# An antibody Fv against the Allochromatium humboldtianum WGR domain

The starting antibody Fv covered a surface of the WGR domain-containing protein from Allochromatium humboldtianum made up of strands near the N-terminus, neighboring loops and an extended stretch near the C-terminus. Nothing was tested at the bench, so all structures and binding effects here were computed.

Target sequence: MFRWIHPTKRRYYIASPIQDLFGDWALVVCWGGLDSHLGGTRTVWAASVSEIERQIAAISRRRQRHGYVEAPARPLS

Starting design: VH: QVQLVQSGAELKKPGSSVKVSCKASGYTFTDYPMNWVKQAPGQGLEWIGRIFPASGITHYNQDFKDKATLTVDKSTNTAYMELSSLRSEDTAVYYCARDTGSFRFDWGQGTLVTVSS VL: DIQMTQSPSTLSASVGDRVTITCKASENIYNELSWYQQKPGKAPKLLIYGASSLQTGVPSRFSGSGSGTDFTLTISSLQPDDFATYYCGQFFIYPLTFGQGTKVEVK

A model of the two together, with the target as the first chain:
Amino acid sequence: MFRWIHPTKRRYYIASPIQDLFGDWALVVCWGGLDSHLGGTRTVWAASVSEIERQIAAISRRRQRHGYVEAPARPLS
Amino acid sequence: QVQLVQSGAELKKPGSSVKVSCKASGYTFTDYPMNWVKQAPGQGLEWIGRIFPASGITHYNQDFKDKATLTVDKSTNTAYMELSSLRSEDTAVYYCARDTGSFRFDWGQGTLVTVSS
Amino acid sequence: DIQMTQSPSTLSASVGDRVTITCKASENIYNELSWYQQKPGKAPKLLIYGASSLQTGVPSRFSGSGSGTDFTLTISSLQPDDFATYYCGQFFIYPLTFGQGTKVEVK
């Protein structure tokens, strides 16, 4: 799980790679406010782990351009 | 149960490199990021970076991005940190630490790296 | 980067004293702070996580409080085993940062 935080706007962005029971890859993306229950989610399918890596790198560049910084992963449960 | 066992102390000359190992047991190695922390003699704790073992994706403290290289070997559940172009200020104890994601680190025993001429 | 400032840097105390160590974050880190104890030649040991949660096996004389930017570690009645150096660390955003430490030593 990858996490980015905008510390002054108090927003988060999360990208979680998953592999389903059939071995297919997807990226589950979540976003919202740190002080809110409101937010969104989206699943983006990928043909390979290499495509997941490219999507994570692109997300990281875009989030950092928008003032987000990388953050430690949260526990999944 | 959870154990992080680091390689032994190293005595190095300036300009050389060193590779410290951290063997993990008692948990699923690929489920948690592995962190590395420096503690110079008589000093506090300084975060070097972390690696996700499943993907090999890293994040470095800017102060260490030209000094440290983090890798893993998933087949042996082992994390590695390589320090390059060693200088006397690199003399420190280096810890590996698993981030459980609950703001809790499980620490290895530490590895003393001494750099002297 | 988030700066973590501990005070005091050194504290002289006697067994039985109430000891209070503070940690200030330069930005709101919510409750994403932990306290560690370190003795010479040993790895840090987790005492408190999430600002106020006591780690399993840690004596109940240790407690943590605070949120946002101001945090406190309290030892209600200092014991001989408690002479050590204490660190706070924030886990809100990278780079992870630690306070400079507080050495608790015999008065």

Numbering is sequential along each chain, not by an antibody scheme. H: and L: mark the binder's heavy and light chains, and unprefixed residues belong to the target. Each variant was built on the working design, the best one up to that point.

## CDR-L1, CDR-L3 and CDR-H3 along the C-terminal stretch

The binder bearing L:p.Asn28Tyr and L:p.Tyr94Arg was predicted to underperform the working design, then still the starting Fv. L:Asn28 in CDR-L1 had only grazed Arg10, whereas L:Tyr94 in CDR-L3 had lain against Glu70, Ala71 and Pro72, with a backbone-to-backbone hydrogen bond to Glu70. Arginine might seem a good partner for Glu70, but the variant could not be placed reliably on the target.

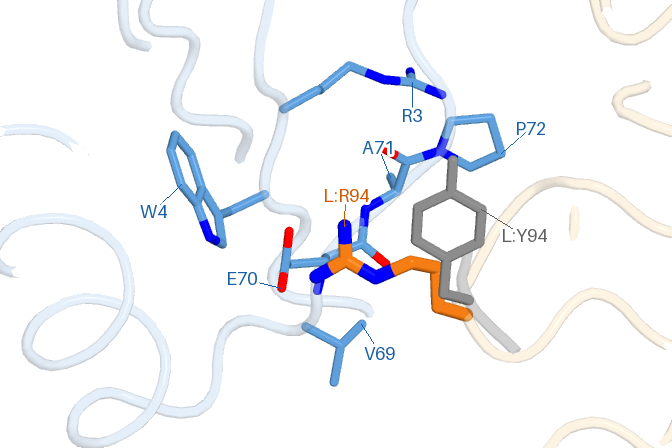
L:p.Tyr94Arg laid onto the earlier pose near Glu70, Ala71 and Pro72, with the old side chain gray, the new one orange and target residues blue. Only one of the repeated predictions is pictured each time, with dashes for its possible hydrogen bonds; the text counts only contacts that most of the models share.

The L:p.Asn28Asp and L:p.Tyr94Leu variant was dropped, with weaker predicted binding. Aspartate offered a charge complementary to Arg10, and leucine kept position L:94 hydrophobic without a flat ring. The pose was again uncertain, so neither edit's contacts could be read.

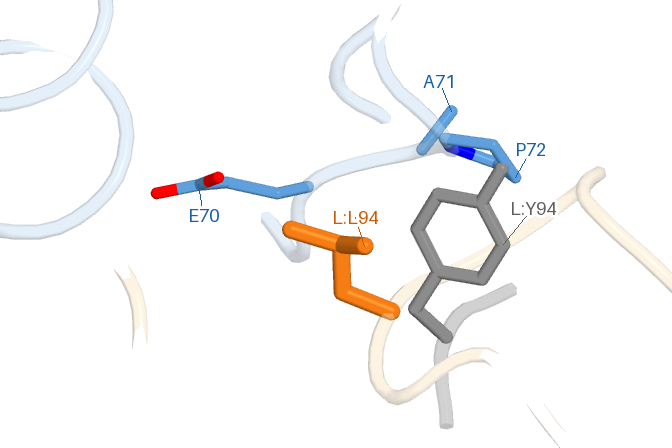
L:p.Tyr94Leu beside Glu70, Ala71 and Pro72.

H:p.Thr100Val was computed to be about neutral for binding and was not kept. The CDR-H3 threonine had made no lasting contact, and the similarly sized valine only brushed Pro75. Exchanging a hydroxyl for a methyl probably mattered little so far from the target.

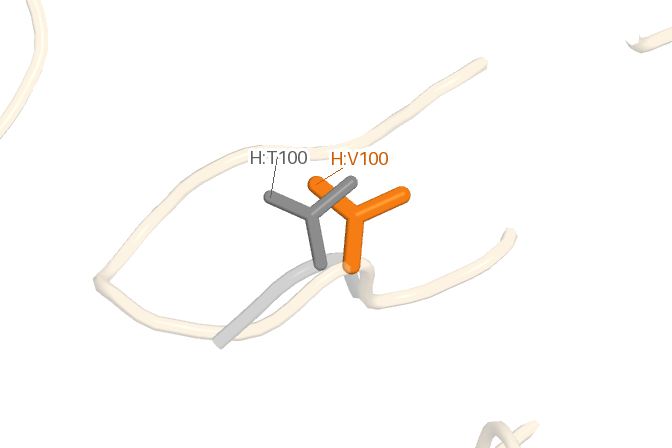
H:p.Thr100Val, with no target residue close enough to be drawn.

Relative to the working design, L:p.Asn28Leu with L:p.Tyr94Trp was expected to bind worse. Tryptophan supplied a larger aromatic ring, yet no dependable pose emerged. Loss of the tyrosine's fit against Glu70 through Pro72 was a plausible common cause, although L:Asn28 had changed alongside it each time.

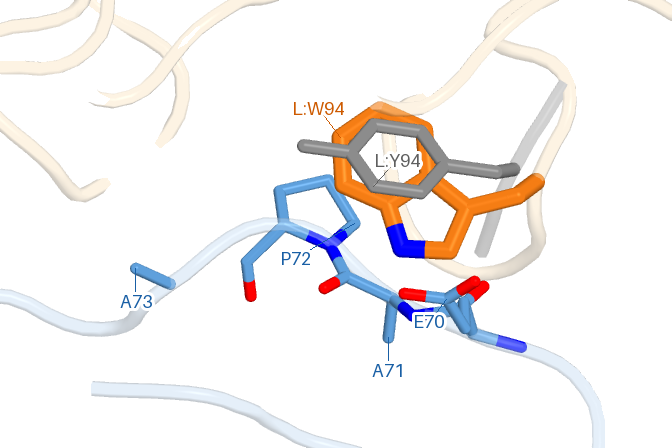
L:p.Tyr94Trp laid onto the earlier pose near Glu70, Ala71, Pro72 and Ala73.

Against the target, the H:p.Gly101Tyr variant performed better in the model than the working design and replaced it. Glycine had scarcely reached Pro75, while tyrosine rested on both Ala73 and Pro75. Aromatic rings pack well against proline, and this single edit probably helped by covering exposed nonpolar surface.

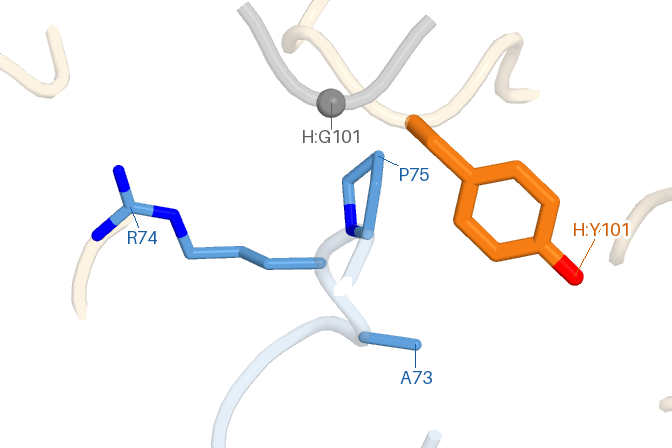
H:p.Gly101Tyr beside Ala73, Arg74 and Pro75.

## CDR-H2, the helix and the surroundings of Arg74

Together, H:p.Ala54Leu and L:p.Phe91Ile improved predicted binding, and both were carried forward. In CDR-H2, alanine had had no steady partner, and leucine just reached Val49 on the target's helix. L:Phe91 had lightly touched Arg3 and Pro72, whereas isoleucine packed on Arg74 and formed a backbone hydrogen bond with it. H:Tyr101 also gained packing on Met1 and a hydrogen bond to its backbone. The loops may have settled more closely, but neither edit could be credited alone.

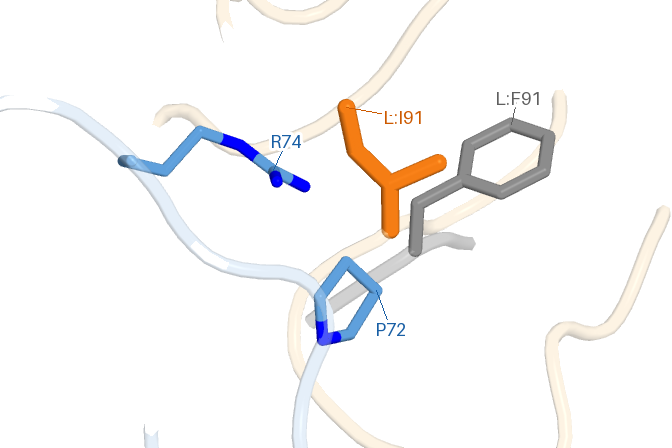
L:p.Phe91Ile beside Pro72 and Arg74.

The binder bearing H:p.Ile57Arg and H:p.Phe103Arg was predicted to outperform the working design and took its place. H:Ile57, which had touched Phe2 at the start, by then had no steady contact. Arginine lay along Phe2, Glu53, Ile56 and Ala57 and formed a salt bridge with Glu53, using both its long aliphatic stem and its charged tip. H:Arg103 packed on Arg74 as phenylalanine had, but brought two positive charges together.

Elsewhere, H:Arg50 gained packing on Phe2 and H:Ser55 a hydrogen bond to Glu53, while Arg3 lost its salt bridge with L:Glu32 and its backbone hydrogen bond with L:Phe92. The helix contacts were the likelier source of the gain, though the edits were not separated.

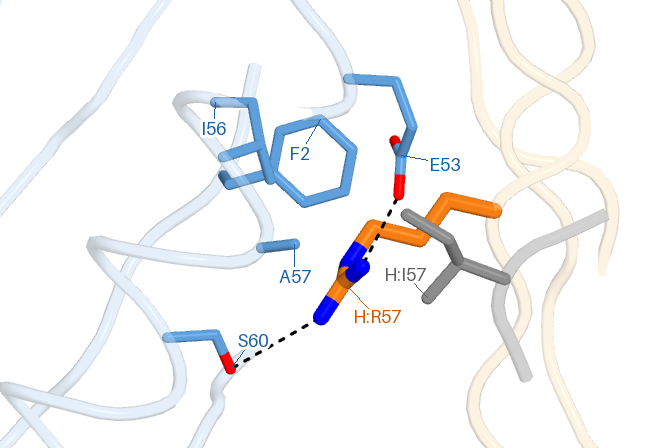
H:p.Ile57Arg among Phe2, Glu53, Ile56, Ala57 and Ser60.

The H:p.Ser55Leu variant was a keeper, modelled as binding better, and became the working design. Serine had touched and hydrogen-bonded to Glu53. Leucine gave up that bond and packed on Phe2, Ile52 and Glu53. H:Leu54 lost Val49, and H:Arg57 lost its packing on Glu53 but kept the salt bridge. Filling the hydrophobic space between strand and helix was apparently worth more than an exposed hydrogen bond.

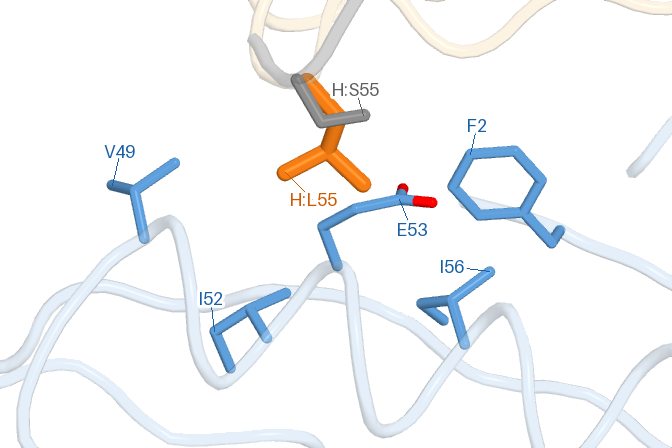
H:p.Ser55Leu among Phe2, Val49, Ile52, Glu53 and Ile56.

Combining H:p.Phe52Leu with H:p.Leu54Ala was strongly unfavorable for predicted binding. H:Leu52 still touched Phe2, but without an aromatic ring. H:Leu54 had by then settled on Pro17 and Trp25, which alanine could not reach. H:Arg50 also lost Phe2, H:Leu55 lost Ile52 and H:Arg57 lost Ala57, suggesting that the smaller side chains loosened the whole loop.

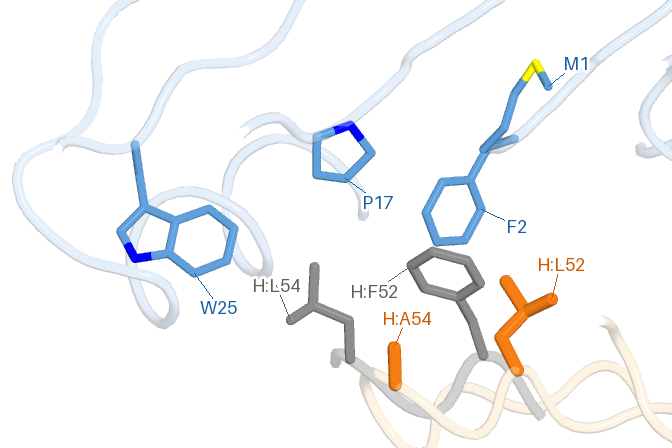
H:p.Phe52Leu and H:p.Leu54Ala with Met1, Phe2, Pro17 and Trp25.

## CDR-L3 at Val69 through Pro72

Relative to the working design, L:p.Tyr94Ser was expected to bind far worse, and no reliable pose was found. This edit isolated the position. Serine could in principle make the same backbone hydrogen bond to Glu70, so the tyrosine side chain, lying across Glu70, Ala71 and Pro72, probably held the segment in register.

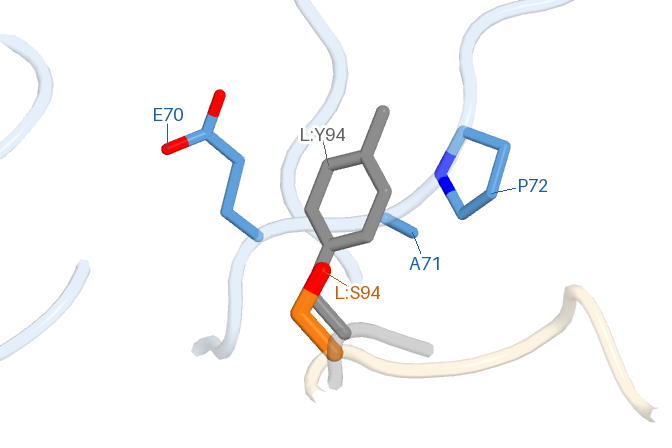
L:p.Tyr94Ser laid onto the earlier pose near Glu70, Ala71 and Pro72.

Against the target, the L:p.Ile93Asn and L:p.Tyr94Phe variant performed far worse in the model than the working design. Polar asparagine replaced a side chain that had packed on Ile5 and Val69, while phenylalanine removed only the tyrosine hydroxyl. With two edits and an uncertain pose, the hydroxyl's own importance remained open.

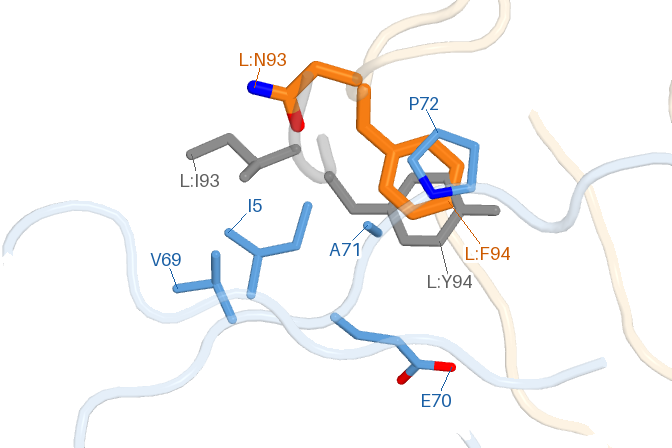
L:p.Tyr94Phe and L:p.Ile93Asn beside Ile5, Val69, Glu70, Ala71 and Pro72.

## Phe2 and the contacts around it

H:p.Arg57Gly with H:p.Tyr101Phe greatly weakened predicted binding. Glycine gave up the Glu53 salt bridge and the packing on Phe2, Ile56 and Ala57. H:Phe101 kept Ala73 and Pro75 but lost Met1, including the hydrogen bond, as expected without a hydroxyl. H:Arg50 and H:Leu55 came off Phe2, and H:Leu54 off Pro17. L:Ile91 regained a backbone hydrogen bond to Arg74 that had lapsed, evidently too little to compensate.

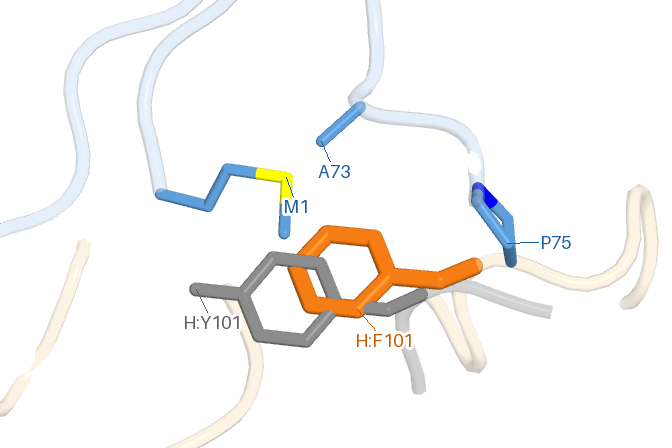
H:p.Tyr101Phe beside Met1, Ala73 and Pro75.

The binder bearing H:p.Arg57Ser and L:p.Ile91Val was predicted to underperform the working design. Serine only grazed Phe2, leaving the arginine's helix contacts unfilled, and H:Arg50 again lost Phe2. L:Val91 made a backbone hydrogen bond to Arg74, where isoleucine had been only skimming Pro72. The losses around H:57 offered the more plausible explanation.

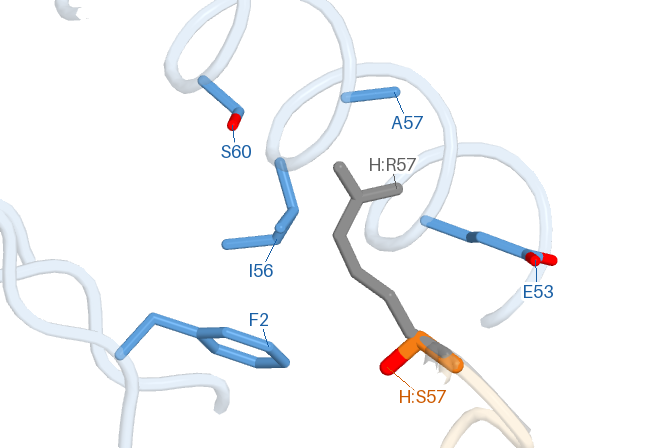
H:p.Arg57Ser among Phe2, Glu53, Ile56, Ala57 and Ser60.

The H:p.Phe52Leu and H:p.Leu55Phe variant was dropped, with far weaker predicted binding. H:Leu52 still met Phe2, and H:Phe55 kept the leucine's partners while adding Val49, which H:Leu54 also touched. However, H:Arg57 lost Ala57 and its Glu53 salt bridge, and H:Arg50 lost Phe2. The larger ring may have crowded its neighbors, but H:p.Phe52Leu had already appeared in another large decline and could equally have been responsible.

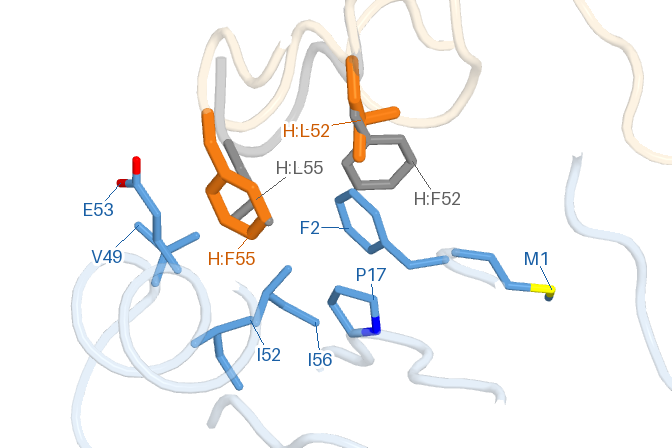
H:p.Leu55Phe and H:p.Phe52Leu near Phe2, Val49, Ile52, Glu53 and Ile56.

Pairing H:p.Leu55Ser with L:p.Tyr94Leu was computed to be strongly unfavorable for binding. It removed the leucine that had packed on Phe2, Ile52 and Glu53 and the tyrosine along Glu70 through Pro72. The pose became unreliable, as with every other replacement of L:Tyr94.

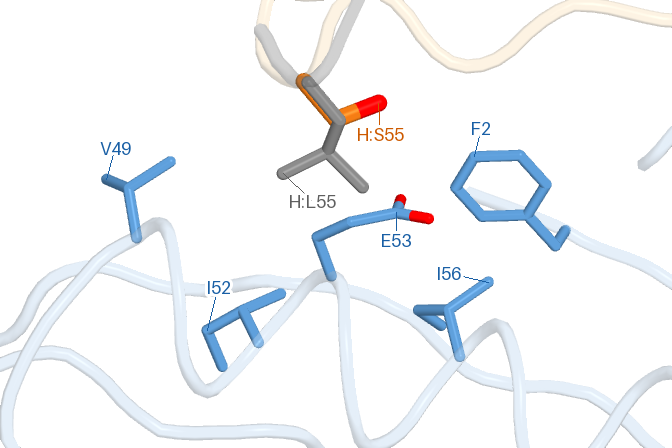
H:p.Leu55Ser laid onto the earlier pose near Phe2, Val49, Ile52, Glu53 and Ile56.

## The whole interface

The best design carried H:p.Ala54Leu, H:p.Ser55Leu, H:p.Ile57Arg, H:p.Gly101Tyr, H:p.Phe103Arg and L:p.Phe91Ile. It had a confidently modelled interface and was predicted to bind far better than the starting Fv.

Final design: VH: QVQLVQSGAELKKPGSSVKVSCKASGYTFTDYPMNWVKQAPGQGLEWIGRIFPLLGRTHYNQDFKDKATLTVDKSTNTAYMELSSLRSEDTAVYYCARDTYSRRFDWGQGTLVTVSS VL: DIQMTQSPSTLSASVGDRVTITCKASENIYNELSWYQQKPGKAPKLLIYGASSLQTGVPSRFSGSGSGTDFTLTISSLQPDDFATYYCGQIFIYPLTFGQGTKVEVK

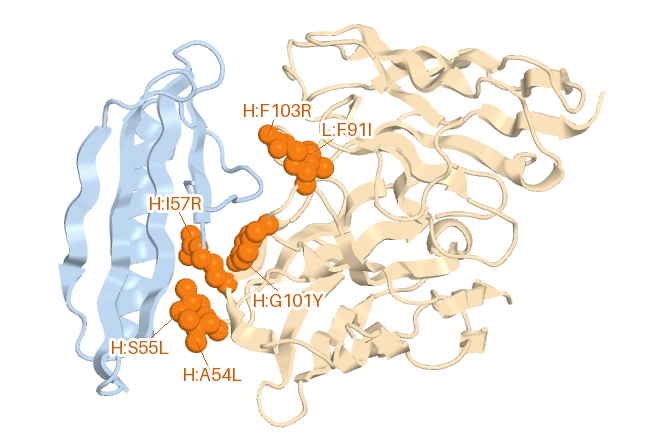
The final complex, with the target pale blue, the binder pale orange and side chains that differ from the start as orange spheres.

Along the C-terminal stretch, the predictions favored tyrosine at L:94 over Glu70 through Pro72, and tyrosine at H:101 linking Ala73 and Pro75 to Met1. Around Phe2 and the helix they favored leucine at H:55. On evidence from paired edits, they also favored an aromatic H:52, a leucine at H:54 reaching Pro17 and Trp25, an arginine at H:57 pairing with Glu53, and a hydrophobic L:93 against Ile5 and Val69. The bonds from H:Arg50 and H:His59 to Glu70, and from L:Glu32 to Arg74, were present in the starting and final designs but went untested.

The predictions argued against replacing L:Tyr94, shrinking the CDR-H2 side chains, or adding contacts at the expense of the Glu53 salt bridge. They gave no separate support for the positive charge that H:Arg103 placed beside Arg74.